# Reading a nanobody's interface with a DUF1488 family protein

The target, a DUF1488 family protein from Rhodospirillales: MSFQLVSPISLHDRAKTMIEFEAEYDGKPLVCSISRRVLEQLGNRDGASTEELLKLFEEHRPTIAAMVRKKYEVGVVDFVGKVVVTTADLNRRGVVALS

The starting nanobody: QVQLQESGGGLVMTGGSLRLSCAVSGRTFDDYAVAWFRQAPGKEREFVSGMNLRFGNTYSADSVKDRFTISRDKTKNTVYLQMNSLKPEDTAVYYCAAVEFGRARHGTDSSSYAYWGQGTQVTVSS

Predicted starting complex, target first:
């Protein structure tokens, strides 16, 4: 099985707490989102601008990919198959917190 | 590439129950998410309940989540909507809709769904 985050990432910050992006799993497209708070926690900061969030996404790409891949593989997705990453997926700034 | 056919609509008294079926044909059943939408006279089509056919997780609108249950039978390639404690405001044409797993950005938005059935009428009388 292959998994990757799509590059480049199209982010839409619509004054919401969630940022959308795309991934690919085994050749199939996968719609994802990640909360700005996850990115801010990964980067140890508050109040990041859209540009700073994009940088944090790129800086933490392997961690984000691991969280998305794990959630998709175990079926922790919404009812249409979208992977949504929130602070609940972090444990002491670690990777996936769910057991 | 997938075809959807609703059935099970009809007339029922307030407080009664009804089960809708959505037969899914044409492609691999668990490649899709399926959702029920409804449209009352003079109103926009609204989301009711949806299901990830691969993993089985569900989501229902707040107005129905305590009364309606979505389920599936993989051996019959069918999705069900069990509707209990029906109210007159549940009167509508009910549609099932499908989208390929992982393709939808907003699962409660009817525009996210590529495939639609013809609809089945549910009428709840006082």
């Amino acid at each position: 099985m292959s998994f990757q985050l799509v590059s480049p990432i199209s982010l839409h910050d619509r004054a919401k707490t969630m940022i959308e992006f795309e991934a690919e799993y085994d050749g199939k497209p996968l719609v994802c989102s990640i909360s700005r708070r996850v990115l801010e926690q990964l980067g140890n900061r508050d109040g990041a601008s859209t540009e700073e969030l994009l940088k944090l996404f790129e800086e933490h790409r392997p961690t984000i990919a691991a969280m998305v891949r794990k959630k998709y593989e175990v079926g922790v997705v919404d009812f249409v198959g979208k992977v949504v990453v929130t602070t609940a997926d972090l444990n002491r700034r670690g990777v996936v917190a769910l057991s | 590439q997938v075809q959807l056919q609703e059935s099970g609509g009809g007339l029922v008294m307030t407080g009664g129950s009804l089960r809708l079926s959505c037969a899914v044909s044409g492609r691999t059943f668990d490649d899709y998410a399926v959702a029920w939408f409804r449209q009352a006279p003079g109103k926009e089509r609204e989301f009711v309940s949806g299901m990830n056919l691969r993993f089985g997780n569900t989501y229902s609108a707040d107005s129905v989540k305590d009364r309606f249950t979505i389920s599936r039978d993989k051996t019959k390639n069918t999705v069900y909507l069990q509707m209990n404690s029906l109210k007159p405001e549940d009167t509508a044409v009910y549609y099932c809709a499908a989208v390929e797993f992982g393709r939808a950005r907003h699962g409660t938005d009817s525009s996210s769904y590529a495939y639609w059935g013809q609809g089945t009428q549910v009428t709840v009388s006082s």

The site centres on a target loop running from Gly75 to Lys82, along with Tyr72 in a helix and Glu20, Pro29 and Val31 in strands. Residues are numbered sequentially along each chain, not by an antibody scheme. All structures and binding effects here come from computation, not measurement. Every mutation is in the nanobody, and each design is compared with the working design, the best so far.

## The rim of the site and CDR2

His106 in CDR3 grazes the target's Arg14 and Glu20. Should serine in place of His106 be a priority? There is no particular reason: predicted binding is about unchanged. Serine makes no steady contact, so the histidine probably contributes little. The starting sequence remains the working design.

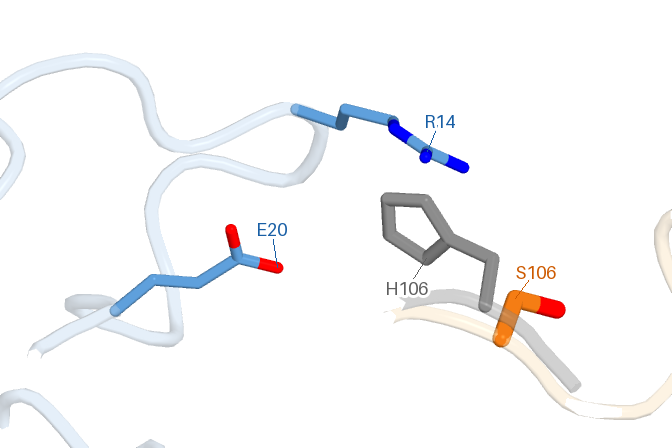
Serine (orange) in place of His106 (gray), with the target's Arg14 and Glu20 (blue). The close-ups each come from a single predicted structure, whose polar contacts are dashed; only those that persist from model to model count as bonds in the text.

Tyr59 in CDR2 rests against the target's Phe79. Would tryptophan in place of Tyr59 make a stronger or a weaker candidate? Weaker, the prediction suggests, so it is set aside. No reliable pose emerges, though the larger ring may fit poorly beside Phe79.

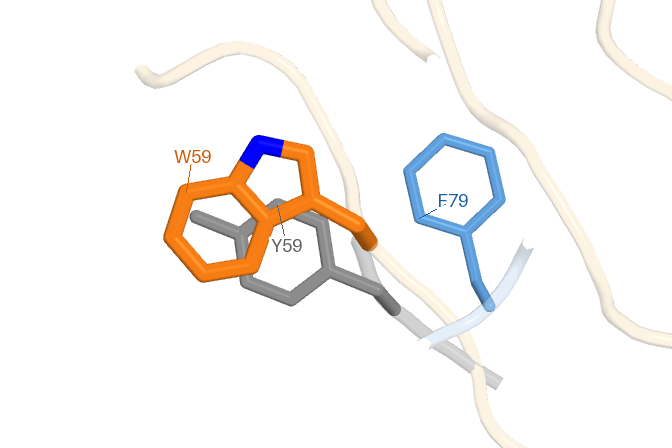
Tryptophan in place of Tyr59, with the target's Phe79.

Asp30 in CDR1 has no steady contact, while Arg54 in CDR2 hydrogen-bonds to the target's Tyr72. With serine in place of Asp30 and lysine in place of Arg54, is binding tighter or looser? Much tighter in the model, and this becomes the working design. Lysine keeps the hydrogen bond, and serine stays clear of the target. The binder's Asn52 gains contact with the target's Val80, and its Asn57 replaces its Phe55 against the target's Val77. CDR2 may settle better, but neither mutation can be credited alone.

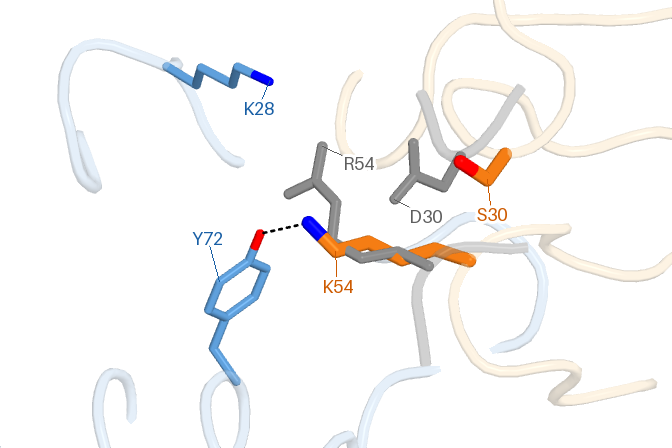
Lysine in place of Arg54 and serine in place of Asp30, with the target's Lys28 and Tyr72.

Phe55 in CDR2 lies against the target's Gly75. Does glutamate in place of Phe55 deserve priority? No, predicted binding falls sharply, and it is dropped. Glutamate finds no steady partner, and despite gains in CDR3, the binder's Asn52 and Asn57 lose contacts with the target loop. A flat ring probably covers the backbone at a glycine better than a charged group can.

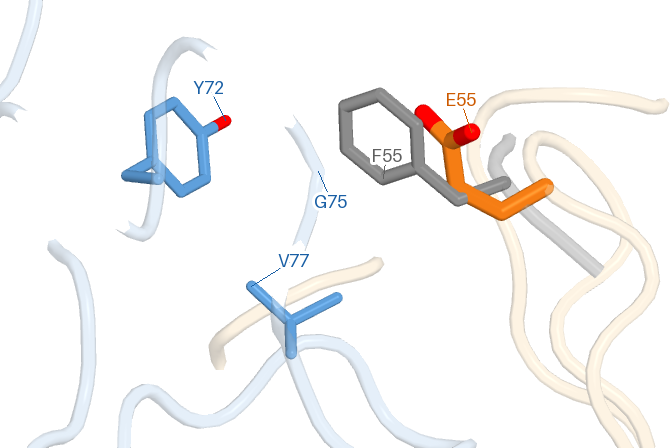
Glutamate in place of Phe55, with the target's Tyr72, Gly75 and Val77.

## Around the target's Phe79 and Val80

In CDR3, Ala104 touches the target's Val80, and Gly107 brushes its Phe79 and Val80. Do valine in place of Ala104 and serine in place of Gly107 strengthen or weaken the candidate? They are predicted to weaken it greatly, and neither is kept. The complex has no dependable pose. Both add bulk near Val80, so crowding is plausible, but this design cannot separate their effects.

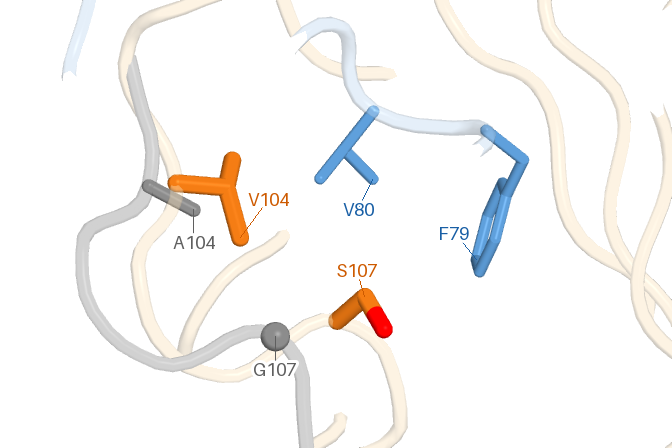
Valine in place of Ala104 and serine in place of Gly107, with the target's Phe79 and Val80.

Tyr59 still meets the target's Phe79. Would leucine in place of Tyr59 bind more tightly or more loosely? Much more loosely, by prediction, so tyrosine stays. Leucine reaches Phe79, but the binder's Thr108 loses it, and CDR2 contacts shift around the target's Val77 and Val80. With tryptophan also disfavored, tyrosine's particular shape seems to matter more than hydrophobicity alone.

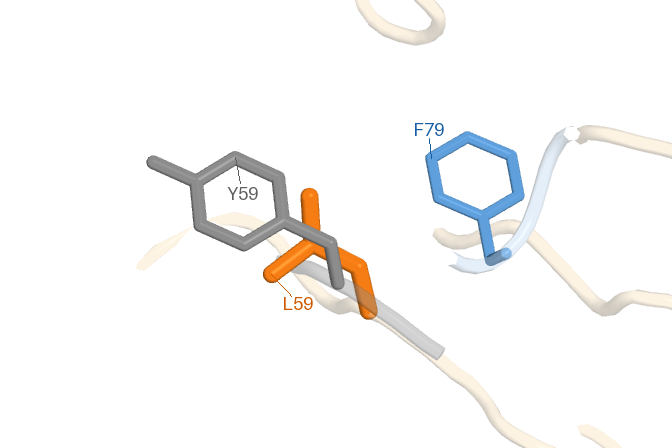
Leucine in place of Tyr59, with the target's Phe79.

Asn52 in CDR2 hydrogen-bonds to the backbone of the target's Asp78, pairs backbone to backbone with Phe79, and touches Phe79 and Val80. Is lysine in place of Asn52 worth prioritizing? No, computed binding drops steeply, and it is discarded. The model cannot place the binder with confidence. A long, positively charged side chain may be hard to accommodate against this largely nonpolar loop.

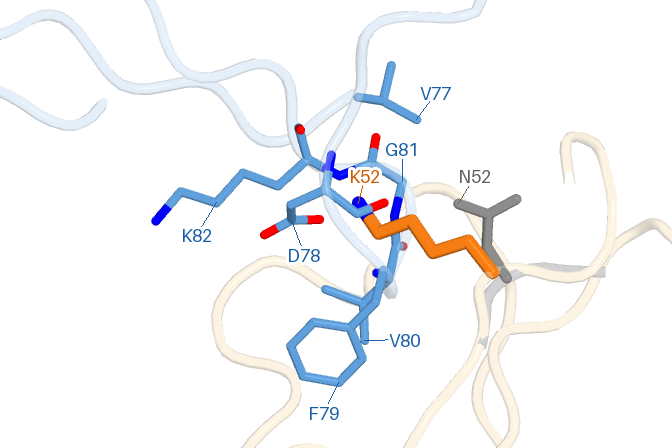
Lysine in place of Asn52, laid onto the earlier design's pose, with the target's loop from Val77 to Lys82.

Phe55 covers the target's Gly75. Is tyrosine in place of Phe55 a stronger or a weaker candidate? Weaker, according to the model, so phenylalanine stays. Tyrosine touches both Gly75 and Val77, and the binder's Asn57 gains a hydrogen bond to the target's Asp78 backbone. However, Asn57 loses its packing with Val77, and the binder's Asn52 loses Val80. The added hydroxyl may nudge CDR2 out of its preferred fit.

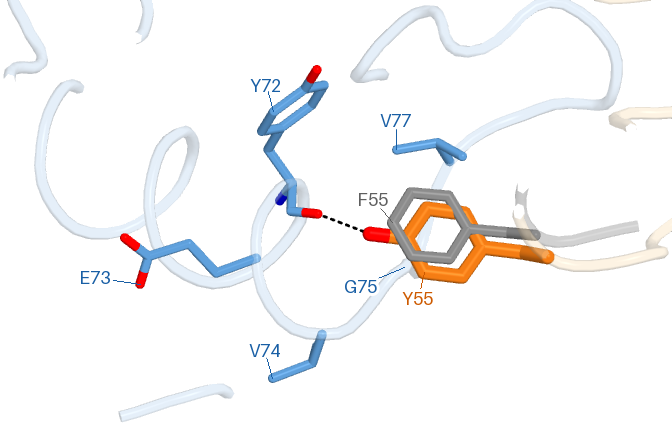
Tyrosine in place of Phe55, with the target's Tyr72 through Gly75 and Val77.

Gly107 skims the target's Phe79 and Val80. Does serine in place of Gly107, by itself, tighten or loosen binding? It loosens predicted binding greatly and is not kept. No trustworthy pose results. This mutation could therefore account for the earlier loss alongside valine at 104, whose own effect stays unknown. Glycine may be needed for lack of space, or for a backbone turn that other residues resist.

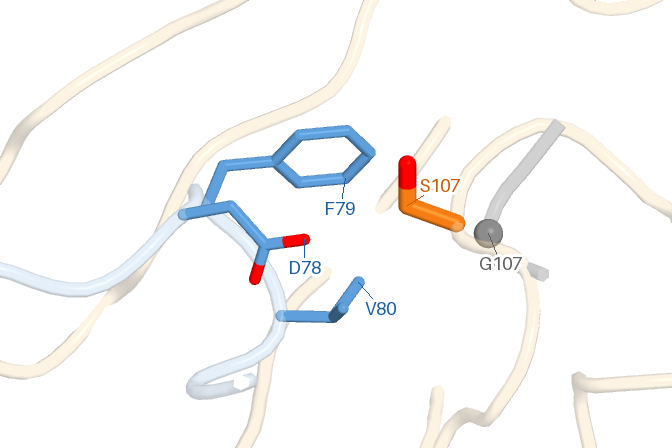
Serine in place of Gly107, with the target's Asp78, Phe79 and Val80.

Gly50 in CDR2 lies just within reach of the target's Phe79. Should methionine in place of Gly50 move up the queue? No, modelled binding falls a long way, and glycine stays. The pose is uncertain, but methionine may fill the very space that Phe79 occupies.

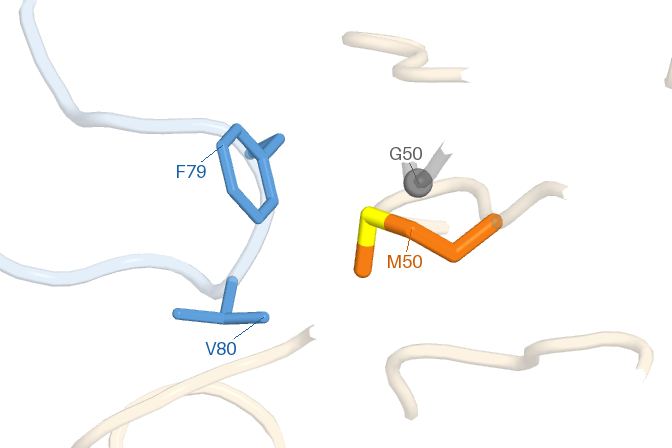
Methionine in place of Gly50, with the target's Phe79 and Val80.

Tyr59 contacts the target's Phe79, while Phe101 in CDR3 nestles against its Tyr72, Val77 and Gly81. Would tryptophan in place of Tyr59 with tyrosine in place of Phe101 be stronger or weaker? Far weaker, the prediction says, and both are dropped. No convincing pose appears. The tryptophan is already disfavored alone in the starting sequence, so the new tyrosine's share is unclear.

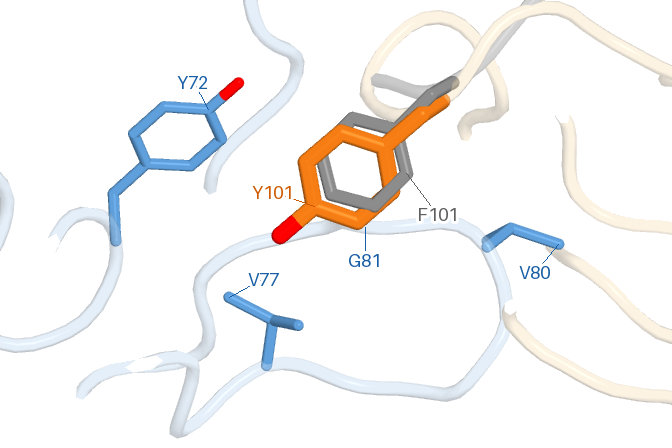
Tyrosine in place of Phe101, with the target's Tyr72, Val77, Val80 and Gly81.

Gly107 and Tyr113 in CDR3 both lightly touch the target's Phe79 and Val80. With leucine in place of Gly107 and glutamine in place of Tyr113, is the grip tighter or looser? It is predicted to be much looser, so the working design stands. The binder has no reliable placement. Since even serine is disfavored at 107, leucine is a likely cause, though glutamine may contribute.

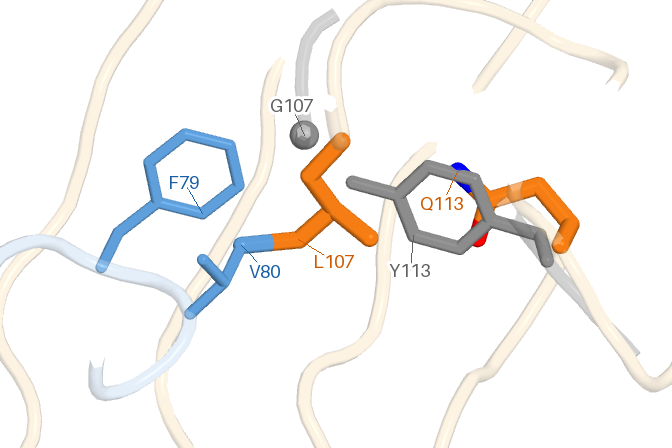
Leucine in place of Gly107 and glutamine in place of Tyr113, with the target's Phe79 and Val80.

## The CDR2 turn

Leu53 has no steady contact with the target. Should glycine in place of Leu53 be prioritized? Yes, predicted binding rises, and glycine joins Ser30 and Lys54 in the working design. It makes no steady contact either, and the binder's Asn52 loses touch with the target's Val80, so contacts do not explain the gain. Glycine may let the turn relax.

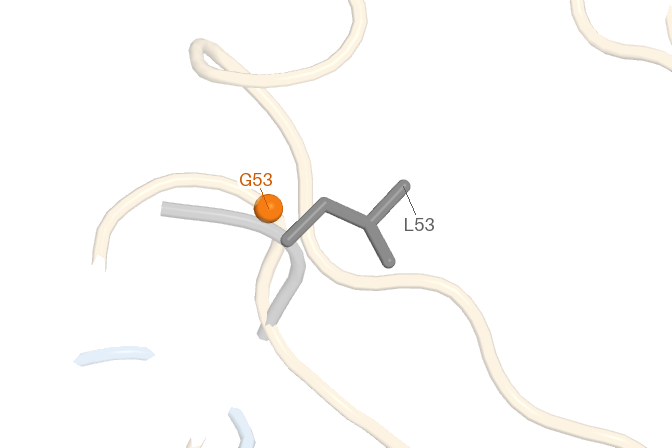
Glycine in place of Leu53, with no target residue close enough to be drawn.

Asn52 holds the target's Asp78 backbone and Phe79, while His106 grazes its Glu20. Do glutamate in place of Asn52 and serine in place of His106 make a stronger or a weaker candidate? Neither: it seems equivalent in the model, and the working design is unchanged. Glutamate gives up the Asp78 hydrogen bond, keeps the backbone pairing with Phe79, and lies against the target's Val77, Phe79 and Val80. Serine again has no steady partner. Position 52 apparently accepts a longer side chain here, so lysine's trouble may involve its charge.

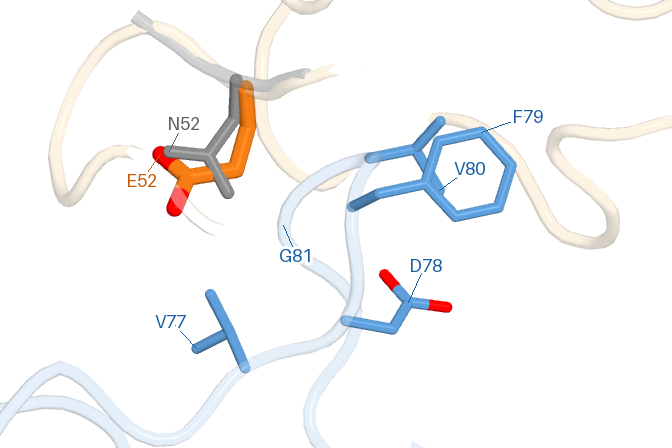
Glutamate in place of Asn52, with the target's loop from Val77 to Gly81.

## CDR3 and its neighbours

Ala33 in CDR1 touches the target's Val80. Arg105 in CDR3 forms a salt bridge with the target's Glu20 and a backbone hydrogen bond to its Lys82. Do valine in place of Ala33 and glutamine in place of Arg105 bind more tightly or more loosely? Far more loosely, as computed, and neither is kept. Valine touches the target's Phe79 and Val80. Glutamine rests on its Val31 but loses both of arginine's bonds, and the binder's Asn57 and Phe101 lose packing with the target's Val77. The missing salt bridge is a plausible cause, but so is crowding by the new valine.

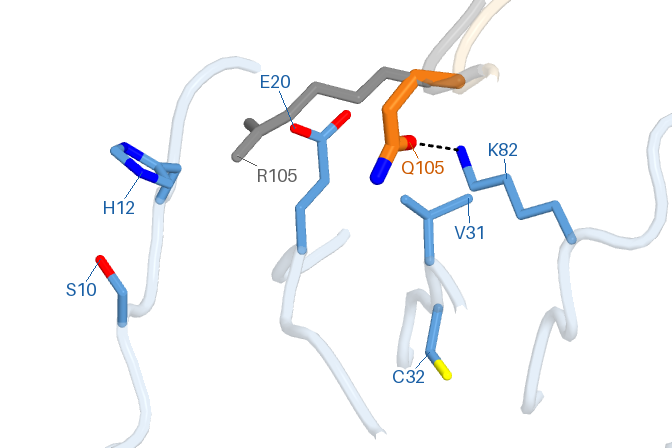
Glutamine in place of Arg105, with target residues including Glu20, Val31 and Lys82.

Gly107 and Tyr113 still border the target's Phe79 and Val80. Should phenylalanine in place of Gly107 with arginine in place of Tyr113 get priority? No, expected binding plunges, and both are discarded. The pose is again unresolved. This fits a need for glycine at 107, while leaving position 113 untested on its own.

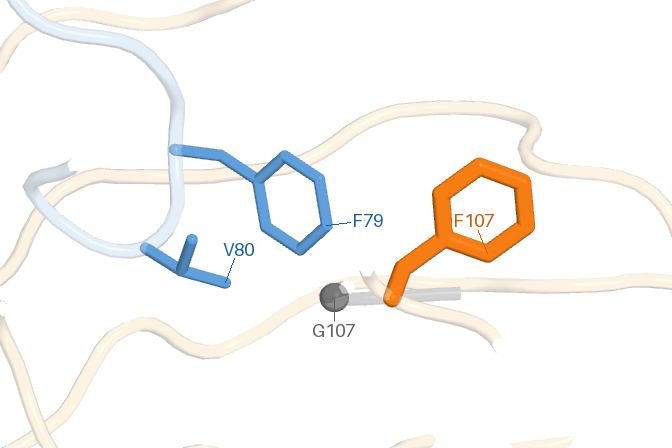
Phenylalanine in place of Gly107, with the target's Phe79 and Val80.

Phe101 sits against the target's Tyr72, Val77 and Gly81. Is valine in place of Phe101 a stronger or a weaker candidate? Much weaker in the prediction, so phenylalanine stays. Valine only brushes the target's Tyr72, Val80 and Gly81, and the binder's Asn52 and Asn57 lose or exchange contacts along the loop. The short side chain probably cannot span the patch that the ring covers.

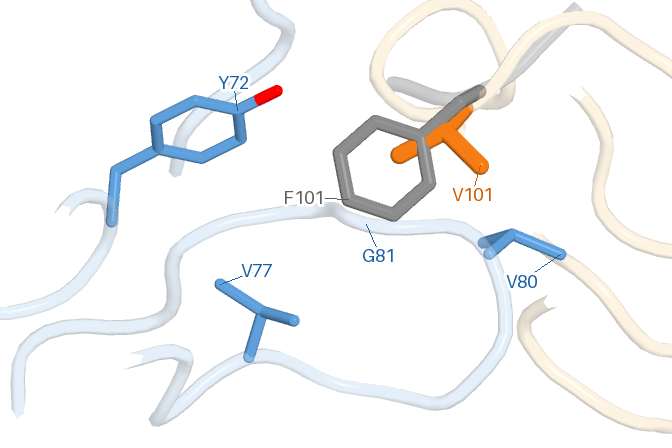
Valine in place of Phe101, with the target's Tyr72, Val77, Val80 and Gly81.

## What this target wants from a binder

The best design carries serine in place of Asp30, glycine in place of Leu53 and lysine in place of Arg54. It is predicted to bind far better than the start, with moderate confidence in the interface.

Its sequence: QVQLQESGGGLVMTGGSLRLSCAVSGRTFSDYAVAWFRQAPGKEREFVSGMNGKFGNTYSADSVKDRFTISRDKTKNTVYLQMNSLKPEDTAVYYCAAVEFGRARHGTDSSSYAYWGQGTQVTVSS

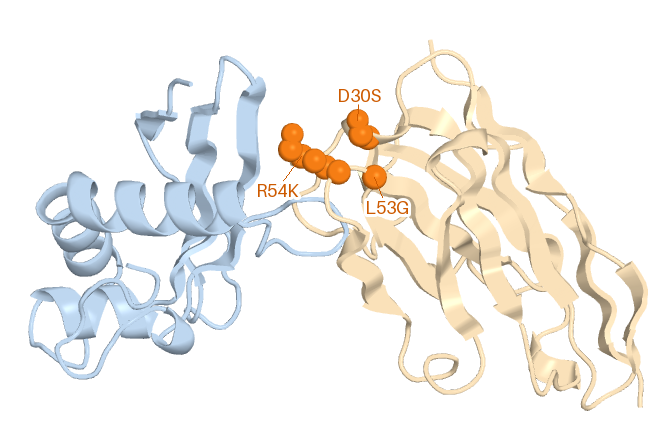
The whole final complex, with the target pale blue, the binder pale orange and the side chains that differ from the start as orange spheres.

The predictions favor a close fit around the target's Phe79 and Val80. The binder's Phe47, Tyr59 and Thr108 surround Phe79, while its small Ala33 and Ala104 meet Val80. Tyrosine suits position 59 better than leucine or tryptophan. Glycine is favored at 50 and 107, where every added side chain tried comes with a large predicted loss.

Elsewhere on the binder, the predictions favor phenylalanine at 55, over the target's Gly75, and at 101, against its Tyr72, Val77 and Gly81. Asn52, Asn57 and Gly102 supply hydrogen bonds to the target's backbone. Arg105 is worth keeping for its salt bridge to the target's Glu20, although it is never tested alone. Avoid lysine at 52, glutamate or tyrosine at 55, and valine at 101.

The predicted gains come from positions 30, 53 and 54, none of which makes a steady contact in the final model. The predictions thus favor preserving the central contacts and tuning the loop residues beside them.